# Side-chain changes in an antibody Fv against a Desulfovibrio response regulator receiver protein

The starting design is an antibody Fv modelled against a response regulator receiver protein from Desulfovibrio, where it sits across surface loops and the ends of neighbouring helices. Every structure and binding effect described here is a computational prediction, not a measurement.

Target: MKRSILLQTGRPAVFAAFVEELERQGCAVTTVADAEACKKSVQGHAPALVVLDSASQEQAKQDVIDIMRVNALVHTAVVSDMPEDVFHDVMEGLGILASLPTSPAAEDARRVTRLLTELQA

Starting design: VH: QVQLVQSGAEVKKPGASVKVSCKAFGYTSTDNFMHWVRQAPGQGLEWVGWIHPKWGVTNYAQKFQGRVTMTRDTSISTAYMELSRLRSDDTAVYYCARPPGGLSHRGLMLYWGQGTMVTVSS VL: DIQMTQSPSSVSASVGDRVTIACRASQSNVRGYNWYQQRPGKAPQLLIYAASKLQSGVPSRFSGSGSGTDFTLTINSLQPEDFATYYCQQRYQNVWTFGGGTKLEIK

Folding the sequences together gives this model.
């Protein structure tokens, strides 16, 4: 079965290289525009990962919590411009798999699939 | 090593409420849920719900929606389950349980408290 | 709503016997199939997770398998400490459902 990835973004063009690499790695990527569509999609079919490109840091926290309330075992990655150590401190306890840069590239897709493989997801 | 210690047995009348506590020791991970499971005398296991201790996010089984409230006090590493409008068929041992740390096994009930007997009788 | 059917409800067996306990879930989620052992007066203890993976410290005489909506626990060469009640569990999305239990008694 293909590994299923859900991408929530209002900026889908920014993710073109990222999505292309995920698909090359054998992932099936579904893109949704907002948090409500994202929650609905998770409820209907639990992906291996939800990538959240939220409008703000506070919205990202809420979006992670909302996914947790739908299915606590779905992994999340969060797009952020924060340095790694700052991100880790601010987002502690939310169980986030990885942070991603604001313009994710193919190498970020490879990093994410590696992490999912290590978790056997 | 994680150890979960629960509050003592309770005897209640129908219509009352009960609040059971579960204190965690040896806890180092921040991404763990705390499950609550009950077992009526001579009966099987029944999942009540979970709480995320850090964020206070809750998820209850449909059967208990509207009667159960799960809370926590992170300063003393303690989770609580309160069940209201008790009736005789709420008589059970109530357990807290949680997964191991990390992301791999968040859905498992690995560590269990010793159980709290709640008896509801007129 | 997830429904779990566990069979048999009780088994009488001797030390050294092989026992198989079965569960059927109303929804398929092989990675969410777990097994627990409960000795009298004790909290449940995790035995098997993800249908077939042994929890650390569980003897190799325990094994699990699962396919579709059906999954089983097998105990080879029963030991005196194995006489207990066994529960299957399925997790589907954010719902945890236990089977009705199988009491394994000494013959």
């Amino acid at each position: 079965m293909k590994r299923s990835i859900l991408l929530q973004t209002g900026r889908p063009a920014v993710f073109a290289a990222f999505v292309e690499e995920l698909e090359r790695q054998g992932c099936a990527v579904t893109t949704v525009a907002d948090a409500e569509a994202c929650k609905k999609s998770v409820q209907g079919h639990a992906p291996a990962l939800v990538v959240l490109d939220s409008a703000s840091q506070e919205q990202a926290k809420q979006d992670v919590i909302d996914i947790m309330r739908v299915n606590a075992l779905v992994h999340t990655a969060v797009v952020s411009d924060m340095p790694e150590d700052v991100f880790h401190d601010v987002m502690e306890g939310l169980g986030i798999l990885a942070s991603l840069p604001t313009s994710p590239a193919a190498e970020d897709a490879r990093r994410v699939t590696r992490l999912l493989t290590e978790l056997q997801a | 090593q994680v150890q979960l210690v629960q509050s003592g047995a309770e005897v209640k009348k129908p219509g009352a409420s009960v609040k059971v506590s579960c204190k965690a020791f040896g806890y180092t991970s921040t991404d763990n849920f705390m499950h609550w499971v009950r077992q009526a005398p001579g009966q099987g296991l029944e999942w009540v719900g979970w709480i995320h201790p850090k964020w206070g996010v809750t998820n209850y089984a449909q059967k208990f929606q509207g009667r159960v409230t799960m809370t926590r006090d992170t300063s003393i590493s303690t989770a609580y389950m309160e069940l209201s409008r008790l009736r005789s068929d709420d008589t059970a041992v109530y357990y807290c349980a949680r997964p191991p740390g990390g992301l791999s096994h968040r859905g498992l009930m690995l560590y269990w408290g010793q159980g709290t007997m709640v008896t509801v009788s007129s | 709503d997830i429904q779990m059917t566990q069979s048999p409800s009780s088994v009488s067996a001797s030390v050294g016997d092989r026992v198989t306990i079965a569960c059927r879930a109303s929804q398929s989620n092989v990675r969410g199939y777990n097994w627990y052992q409960q000795r009298p007066g004790k909290a449940p203890q995790l035995l098997i997770y993800a249908a077939s993976k042994l929890q650390s410290g569980v003897p190799s005489r325990f094994s699990g398998s699962g396919s579709g909506t059906d999954f089983t626990l097998t105990i080879n060469s029963l030991q005196p400490e194995d006489f207990a009640t066994y529960y299957c569990q399925q997790r589907y999305q954010n719902v945890w459902t236990f089977g009705g239990g199988t009491k394994l008694e000494i013959k």

Numbering is sequential along each chain and follows no antibody scheme. Heavy-chain Phe33, Trp50, His52 and Val57 gather around target Met68, while heavy-chain Lys54, Trp55 and Leu103 follow the target loop from Glu92 to Leu97. Light-chain Asn94 and heavy-chain Arg106 hydrogen-bond to the target backbone where the Met68 helix gives way to a loop.

## 1. Heavy-chain Lys54Asp + light-chain Arg91Trp

This variant ranks worse than the starting design, which remains the reference. Heavy-chain Lys54 lies against target Glu92 and hydrogen-bonds to its backbone, and light-chain Arg91 rests on target Leu73. The variant has no reliable pose. Repulsion between aspartate and Glu92 is plausible, but the bulky tryptophan could also contribute.

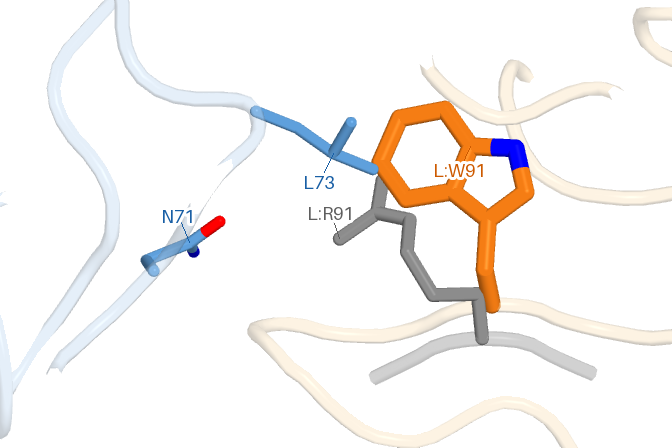
Light-chain Arg91Trp beside target Asn71 and Leu73, with the old side chain gray, the new one orange and target residues blue. Throughout, dashed lines are the polar contacts of just the one model drawn; the text counts only contacts that most of the models share.

## 2. Heavy-chain Lys54Arg + heavy-chain Val57Glu

Computed binding goes down sharply. In the reference, Lys54 meets target Glu92, and Val57 covers target Ile65, Met68 and Arg69 on the helix. The new contacts are uncertain. Since arginine keeps the positive charge, the likelier problem is putting glutamate against a largely hydrophobic patch, where it would have to shed water.

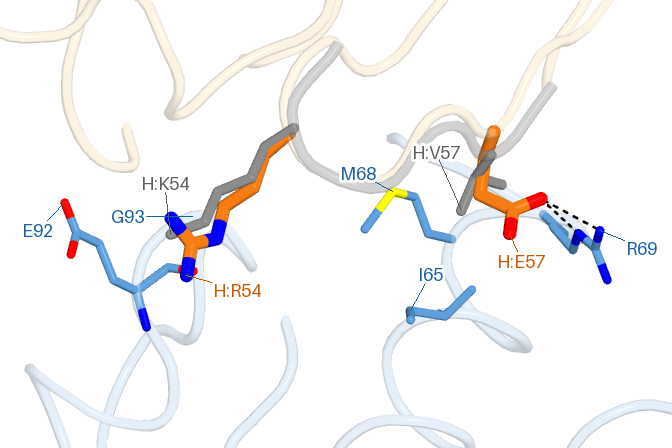
Heavy-chain Val57Glu + Lys54Arg with target Ile65, Met68, Arg69, Glu92 and Gly93.

## 3. Heavy-chain Thr58Tyr + light-chain Arg91Leu

The pair ranks about the same and is not kept. Heavy-chain Thr58 only grazes target Arg69, and tyrosine finds no lasting contact. Light-chain Leu91 lies on target Leu73 as the arginine does, suggesting that a nonpolar side chain can do this job. Elsewhere, heavy-chain Trp50 loses touch with target Met68.

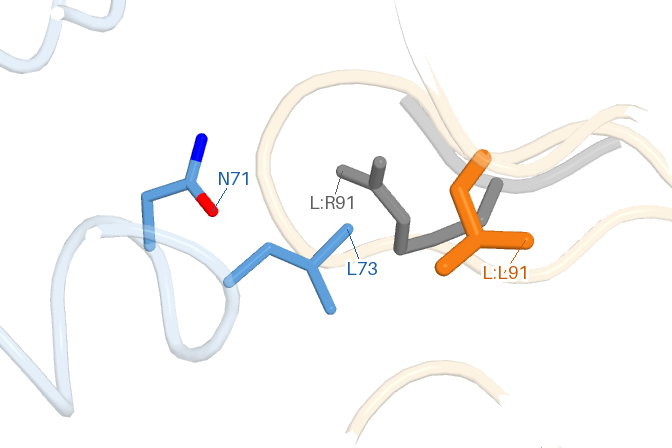
Light-chain Arg91Leu beside target Asn71 and Leu73.

## 4. Heavy-chain Val57Ile + light-chain Arg31His

This variant is a better predicted binder and becomes the reference. Heavy-chain Ile57 covers the same target residues as valine, Ile65, Met68 and Arg69, and its extra carbon may fill the space more fully. Light-chain His31 gives up the arginine's hydrogen bond to the target Gln120 backbone and finds no regular partner.

Meanwhile, heavy-chain Arg106 gains a hydrogen bond to target His75, and heavy-chain Lys54 loses its bond to the target Glu92 backbone. Neither mutation can take the credit alone.

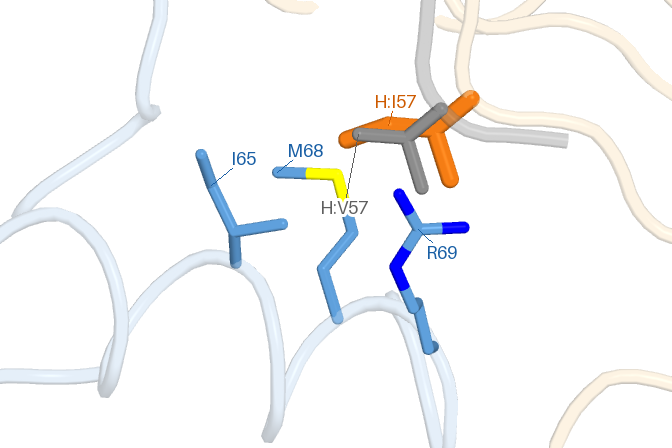
Heavy-chain Val57Ile with target Ile65, Met68 and Arg69.

## 5. Heavy-chain Asp31Asn + heavy-chain Arg106Glu

Predicted binding is much weaker. In the reference, Asp31 sits against target Gly93 and Gly95, while Arg106 lies along target Leu73 and hydrogen-bonds to His75. The variant cannot be placed reliably. Glutamate is the stronger suspect, since it is shorter than arginine, opposite in charge and unable to donate the same hydrogen bonds.

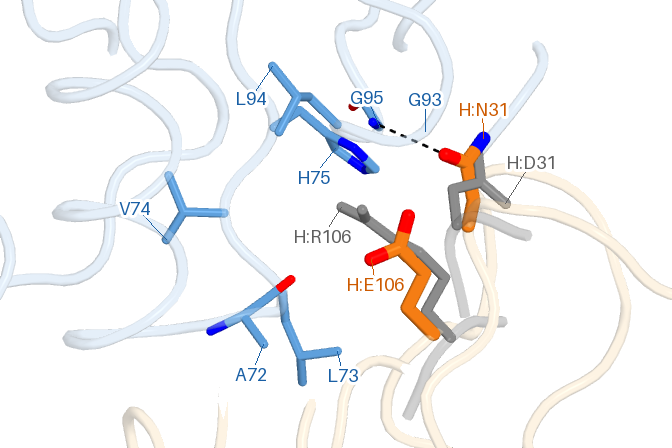
Heavy-chain Arg106Glu + Asp31Asn with target Ala72 to His75 and Gly93 to Gly95.

## 6. Light-chain Asn94Trp + light-chain Trp96Phe

These mutations give a far poorer predicted binder, with no dependable pose. Asn94 hydrogen-bonds to the backbone of target Met68, Arg69, Val70 and Ala72, whereas Trp96 only brushes target Leu73. The end of a helix exposes backbone carbonyls that suit a small amide, and an indole probably cannot fit among them in the same way.

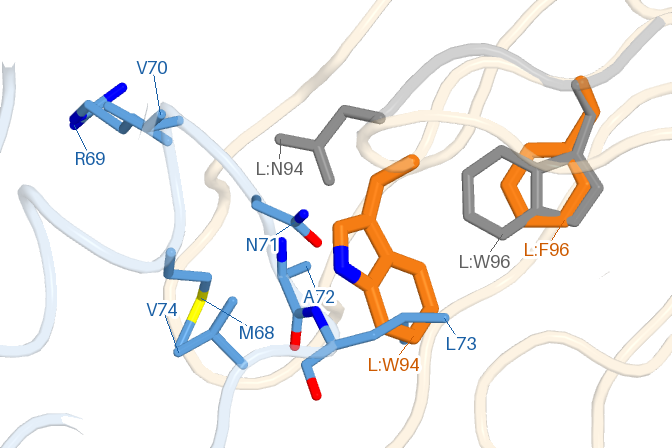
Light-chain Asn94Trp + Trp96Phe, overlaid on the reference pose, with target Met68 to Val74.

## 7. Heavy-chain Trp50Tyr + light-chain Trp96Tyr

The variant ranks far worse. Heavy-chain Trp50 rests on target Ala72, and light-chain Trp96 just reaches target Leu73. These modest contacts do not explain so large a drop, and the tyrosines' positions are uncertain. The tryptophans may also help shape the binding surface where the two antibody chains meet.

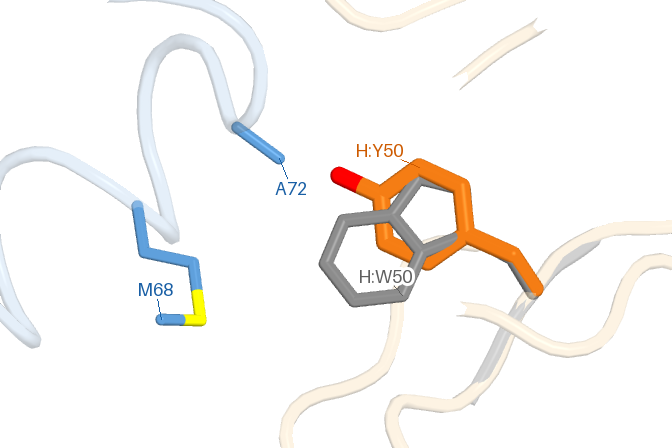
Heavy-chain Trp50Tyr, overlaid on the reference pose, with target Met68 and Ala72.

## 8. Heavy-chain Ser104Lys + light-chain His31Glu

Computed binding goes up by a large margin, and both mutations enter the reference. Heavy-chain Ser104 hardly reaches target Leu119, but lysine lies against it and hydrogen-bonds to the backbone of Ala121, the last residue of the target sequence. Light-chain Glu31 forms a hydrogen bond to target Asn71, where histidine has no stable contact.

Both positions seem to gain from side chains that reach polar partners at the rim, though their shares cannot be separated.

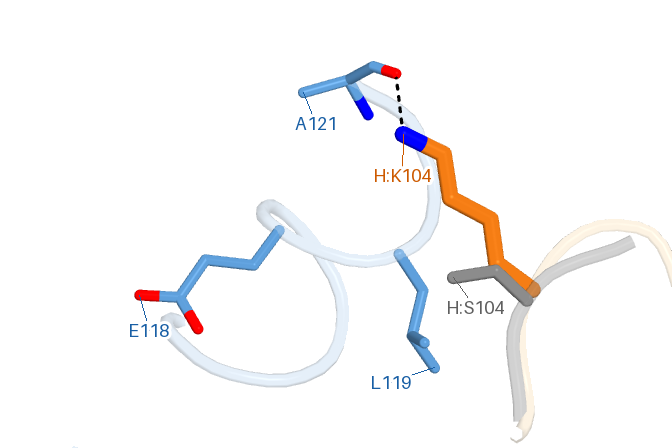
Heavy-chain Ser104Lys with target Glu118, Leu119 and Ala121.

## 9. Heavy-chain Phe33Tyr

With tyrosine, predicted binding is weaker. Phe33 contacts target Ala72 and Leu73, while Tyr33 contacts target Met68 and Ala72 and hydrogen-bonds to the Ala72 backbone. Heavy-chain Arg106 loses its own bond to that backbone, and light-chain Trp96 comes off target Leu73.

Light-chain Arg91, Gln93 and Asn94 all gain contacts, so added contacts do not guarantee a better rank. The hydroxyl may crowd an already occupied site.

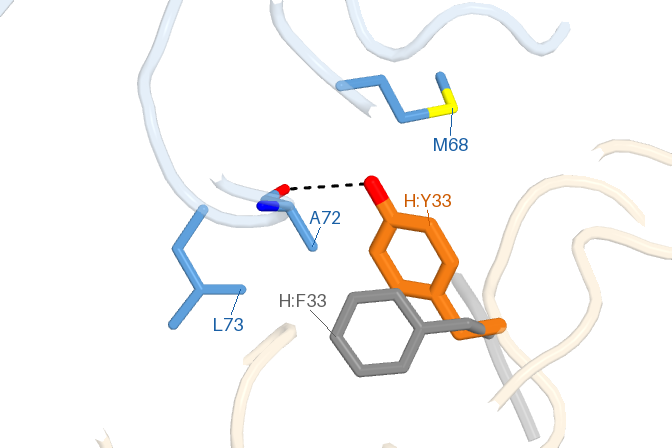
Heavy-chain Phe33Tyr with target Met68, Ala72 and Leu73.

## 10. Light-chain Tyr92Trp + light-chain Gln93Asp

This is a much poorer predicted binder. Position 92 trades a glancing contact with target Gln43 for packing against Gly44. Gln93 hydrogen-bonds to the target Gln43 backbone and touches Asn71. Aspartate still touches Gln43, but bonds to the Gly44 backbone and leaves Asn71. Its shorter reach and added charge may be costly, as may the larger ring next door.

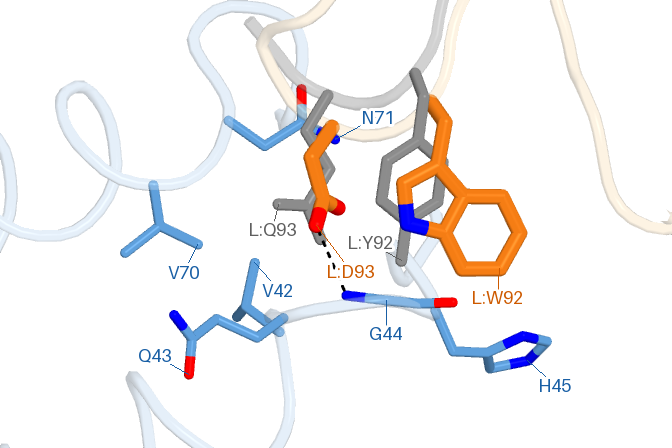
Light-chain Gln93Asp + Tyr92Trp with target Val42 to His45, Val70 and Asn71.

## 11. Heavy-chain Thr30Ser

Computed binding is essentially unchanged, and the reference keeps threonine. Thr30 only skims target Gly93 and serine makes no consistent contact, so the methyl group seems to matter little. Heavy-chain Arg106 loses its bond to the target Ala72 backbone here too, which suggests that this particular bond is dispensable.

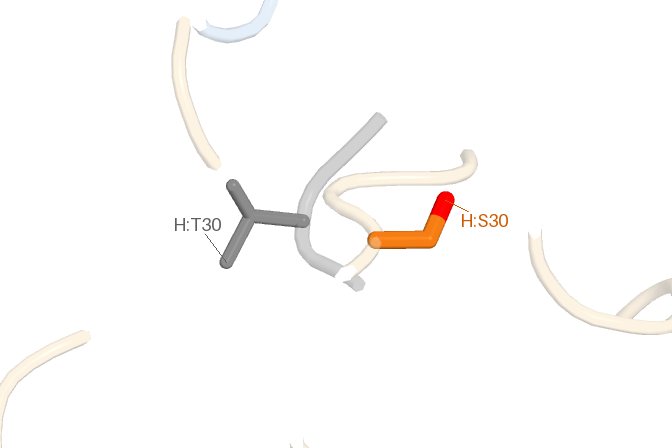
Heavy-chain Thr30Ser, with no target residue near enough to draw.

## 12. Heavy-chain Arg106Ile + light-chain Asn94Tyr

The combination ranks far worse and yields no trustworthy pose. In the reference, heavy-chain Arg106 hydrogen-bonds to target His75 and the backbone of Ala72 and Leu73, and light-chain Asn94 holds the adjacent helix end. Isoleucine has no polar side-chain group and tyrosine is much longer than asparagine, so both attachments are probably disrupted.

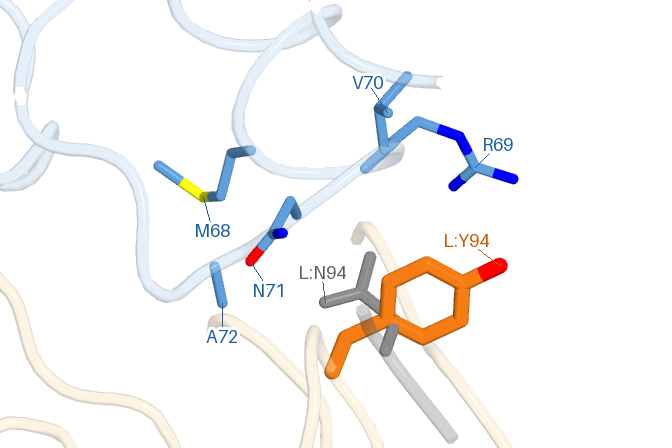
Light-chain Asn94Tyr with target Met68 to Ala72.

## 13. Light-chain Glu31Met + light-chain Asn94Asp

Computed binding drops steeply, and the new contacts cannot be assigned. Methionine is ill suited to replace the Glu31 hydrogen bond to target Asn71. Aspartate matches Asn94 in size but lacks its donor group, and would face the target's backbone carbonyls with a negative charge. That suggests size alone is not enough here, although the mutations are not separated.

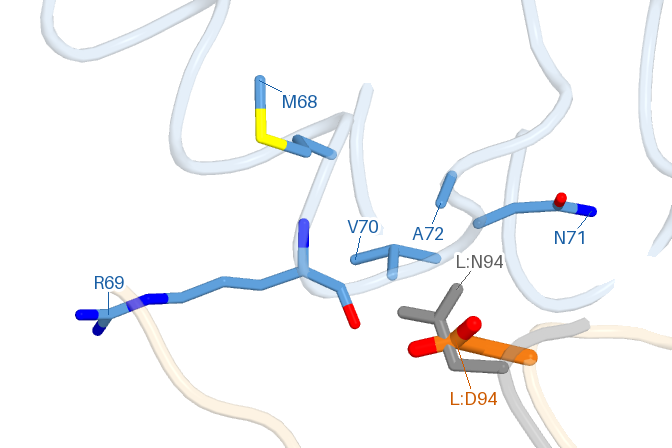
Light-chain Asn94Asp with target Met68 to Ala72.

## 14. Heavy-chain Leu103Met + light-chain Arg91Tyr

Predicted binding stays about level, so the reference stands. Heavy-chain Met103 covers target Gly95 and Leu97 just as leucine does. Light-chain Tyr91 keeps the contact with target Leu73 and adds packing and a hydrogen bond at Asn71. Gains elsewhere, including a bond from heavy-chain Lys54 to the target Glu92 backbone, may be offset by contacts lost at heavy-chain Ile57 and Arg106.

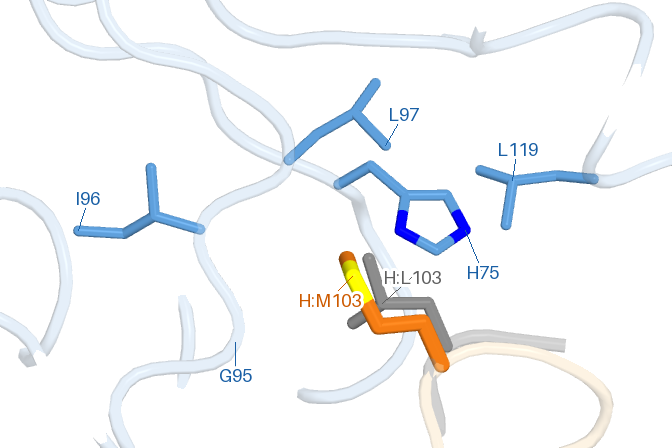
Heavy-chain Leu103Met with target His75, Gly95, Ile96, Leu97 and Leu119.

## 15. Heavy-chain Leu103Asn + heavy-chain Arg106Ser

The result is a far poorer predicted binder. Asn103 stays on target Gly95 and bonds to its backbone, but loses leucine's contact with target Leu97. Ser106 still touches target Leu73, yet makes none of arginine's hydrogen bonds to Ala72, Leu73 and His75. The new bond apparently cannot repay the combined loss of hydrophobic cover and polar reach.

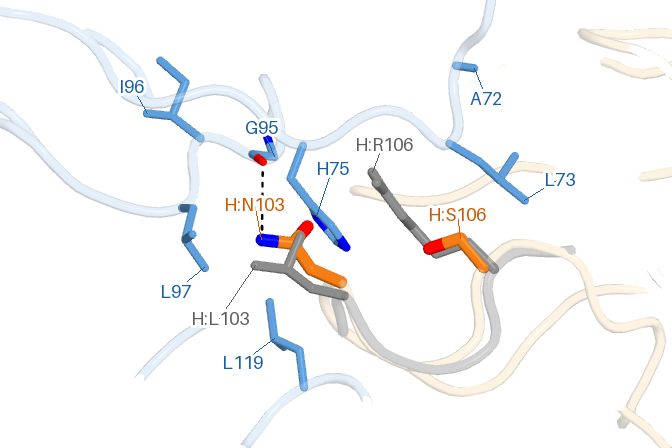
Heavy-chain Leu103Asn + Arg106Ser with target residues including Ala72, Leu73, His75, Gly95 and Leu97.

## 16. Light-chain Asn94Leu

Predicted binding is far weaker with this mutation alone, and no convincing pose emerges. Leucine resembles asparagine in shape, but its side chain cannot hydrogen-bond to the backbone of target Met68, Arg69, Val70 and Ala72. This is direct evidence that the predictions depend on Asn94, most likely through its amide.

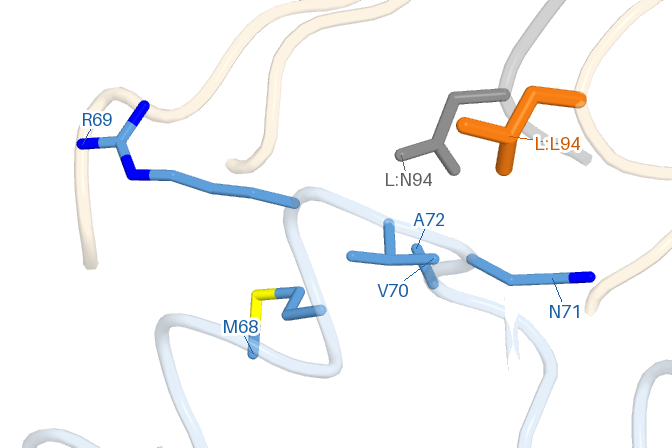
Light-chain Asn94Leu with target Met68 to Ala72.

## 17. Heavy-chain Phe33Leu

The variant ranks better and becomes the reference. Leu33 keeps phenylalanine's contact with target Ala72 but not with Leu73. Light-chain Arg91 gains a hydrogen bond to target Asn71, while heavy-chain Arg106 loses its bond to the target Ala72 backbone. Leucine ranks above phenylalanine and tyrosine below it, so a smaller nonpolar side chain may let the neighbours settle more comfortably.

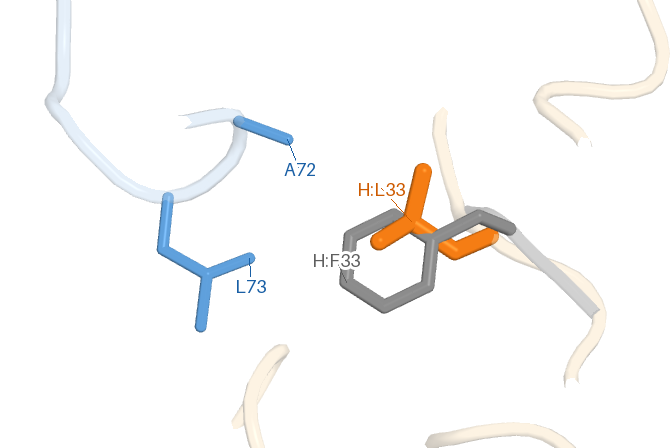
Heavy-chain Phe33Leu with target Ala72 and Leu73.

## The final design and what the target wants

Variant 17 is the best overall and ranks far better than the start. It carries heavy-chain Phe33Leu + Val57Ile + Ser104Lys and light-chain Arg31Glu.

Final design: VH: QVQLVQSGAEVKKPGASVKVSCKAFGYTSTDNLMHWVRQAPGQGLEWVGWIHPKWGITNYAQKFQGRVTMTRDTSISTAYMELSRLRSDDTAVYYCARPPGGLKHRGLMLYWGQGTMVTVSS VL: DIQMTQSPSSVSASVGDRVTIACRASQSNVEGYNWYQQRPGKAPQLLIYAASKLQSGVPSRFSGSGSGTDFTLTINSLQPEDFATYYCQQRYQNVWTFGGGTKLEIK

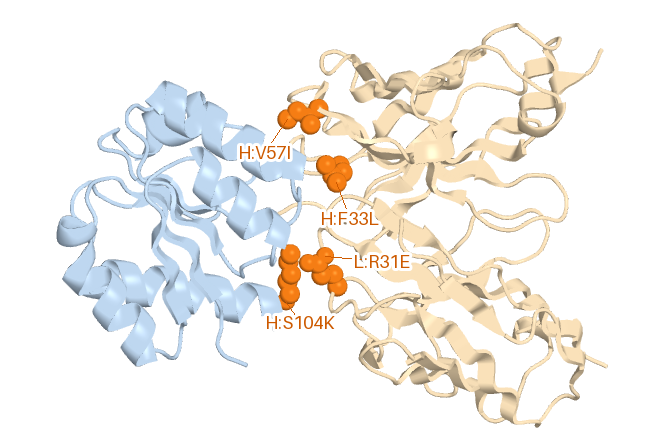
The whole final complex, with the target pale blue, the binder pale orange and side chains that differ from the start as orange spheres.

The predictions favor a binder that offers hydrogen-bond donors to the target's exposed backbone from Met68 to Leu73. Asparagine at light-chain 94 is the clearest requirement. Arginine at heavy-chain 106 also looks important, though it is only ever replaced alongside another mutation.

Around that polar centre, they favor medium-sized nonpolar side chains on the heavy chain: leucine at 33 against target Ala72, isoleucine at 57 on the Met68 helix, and leucine or methionine at 103 over target Gly95 and Leu97. Heavy-chain His52 and Trp55 bond to the target Gly93 backbone but are untested. At the rim, heavy-chain Lys104 and light-chain Glu31 are favored as a pair, although only the lysine remains a clear contact in the final model. Heavy-chain 30 tolerates serine, and light-chain 91 accepts leucine or tyrosine in the pairs tried.

The predictions disfavor replacing light-chain Asn94 or putting tyrosine at heavy-chain 33. On the less certain evidence of paired mutations, they also disfavor acidic residues at heavy-chain 54, 57 and 106 or light-chain 93, short polar residues at heavy-chain 103 and 106, and swapping both heavy-chain Trp50 and light-chain Trp96 for tyrosine.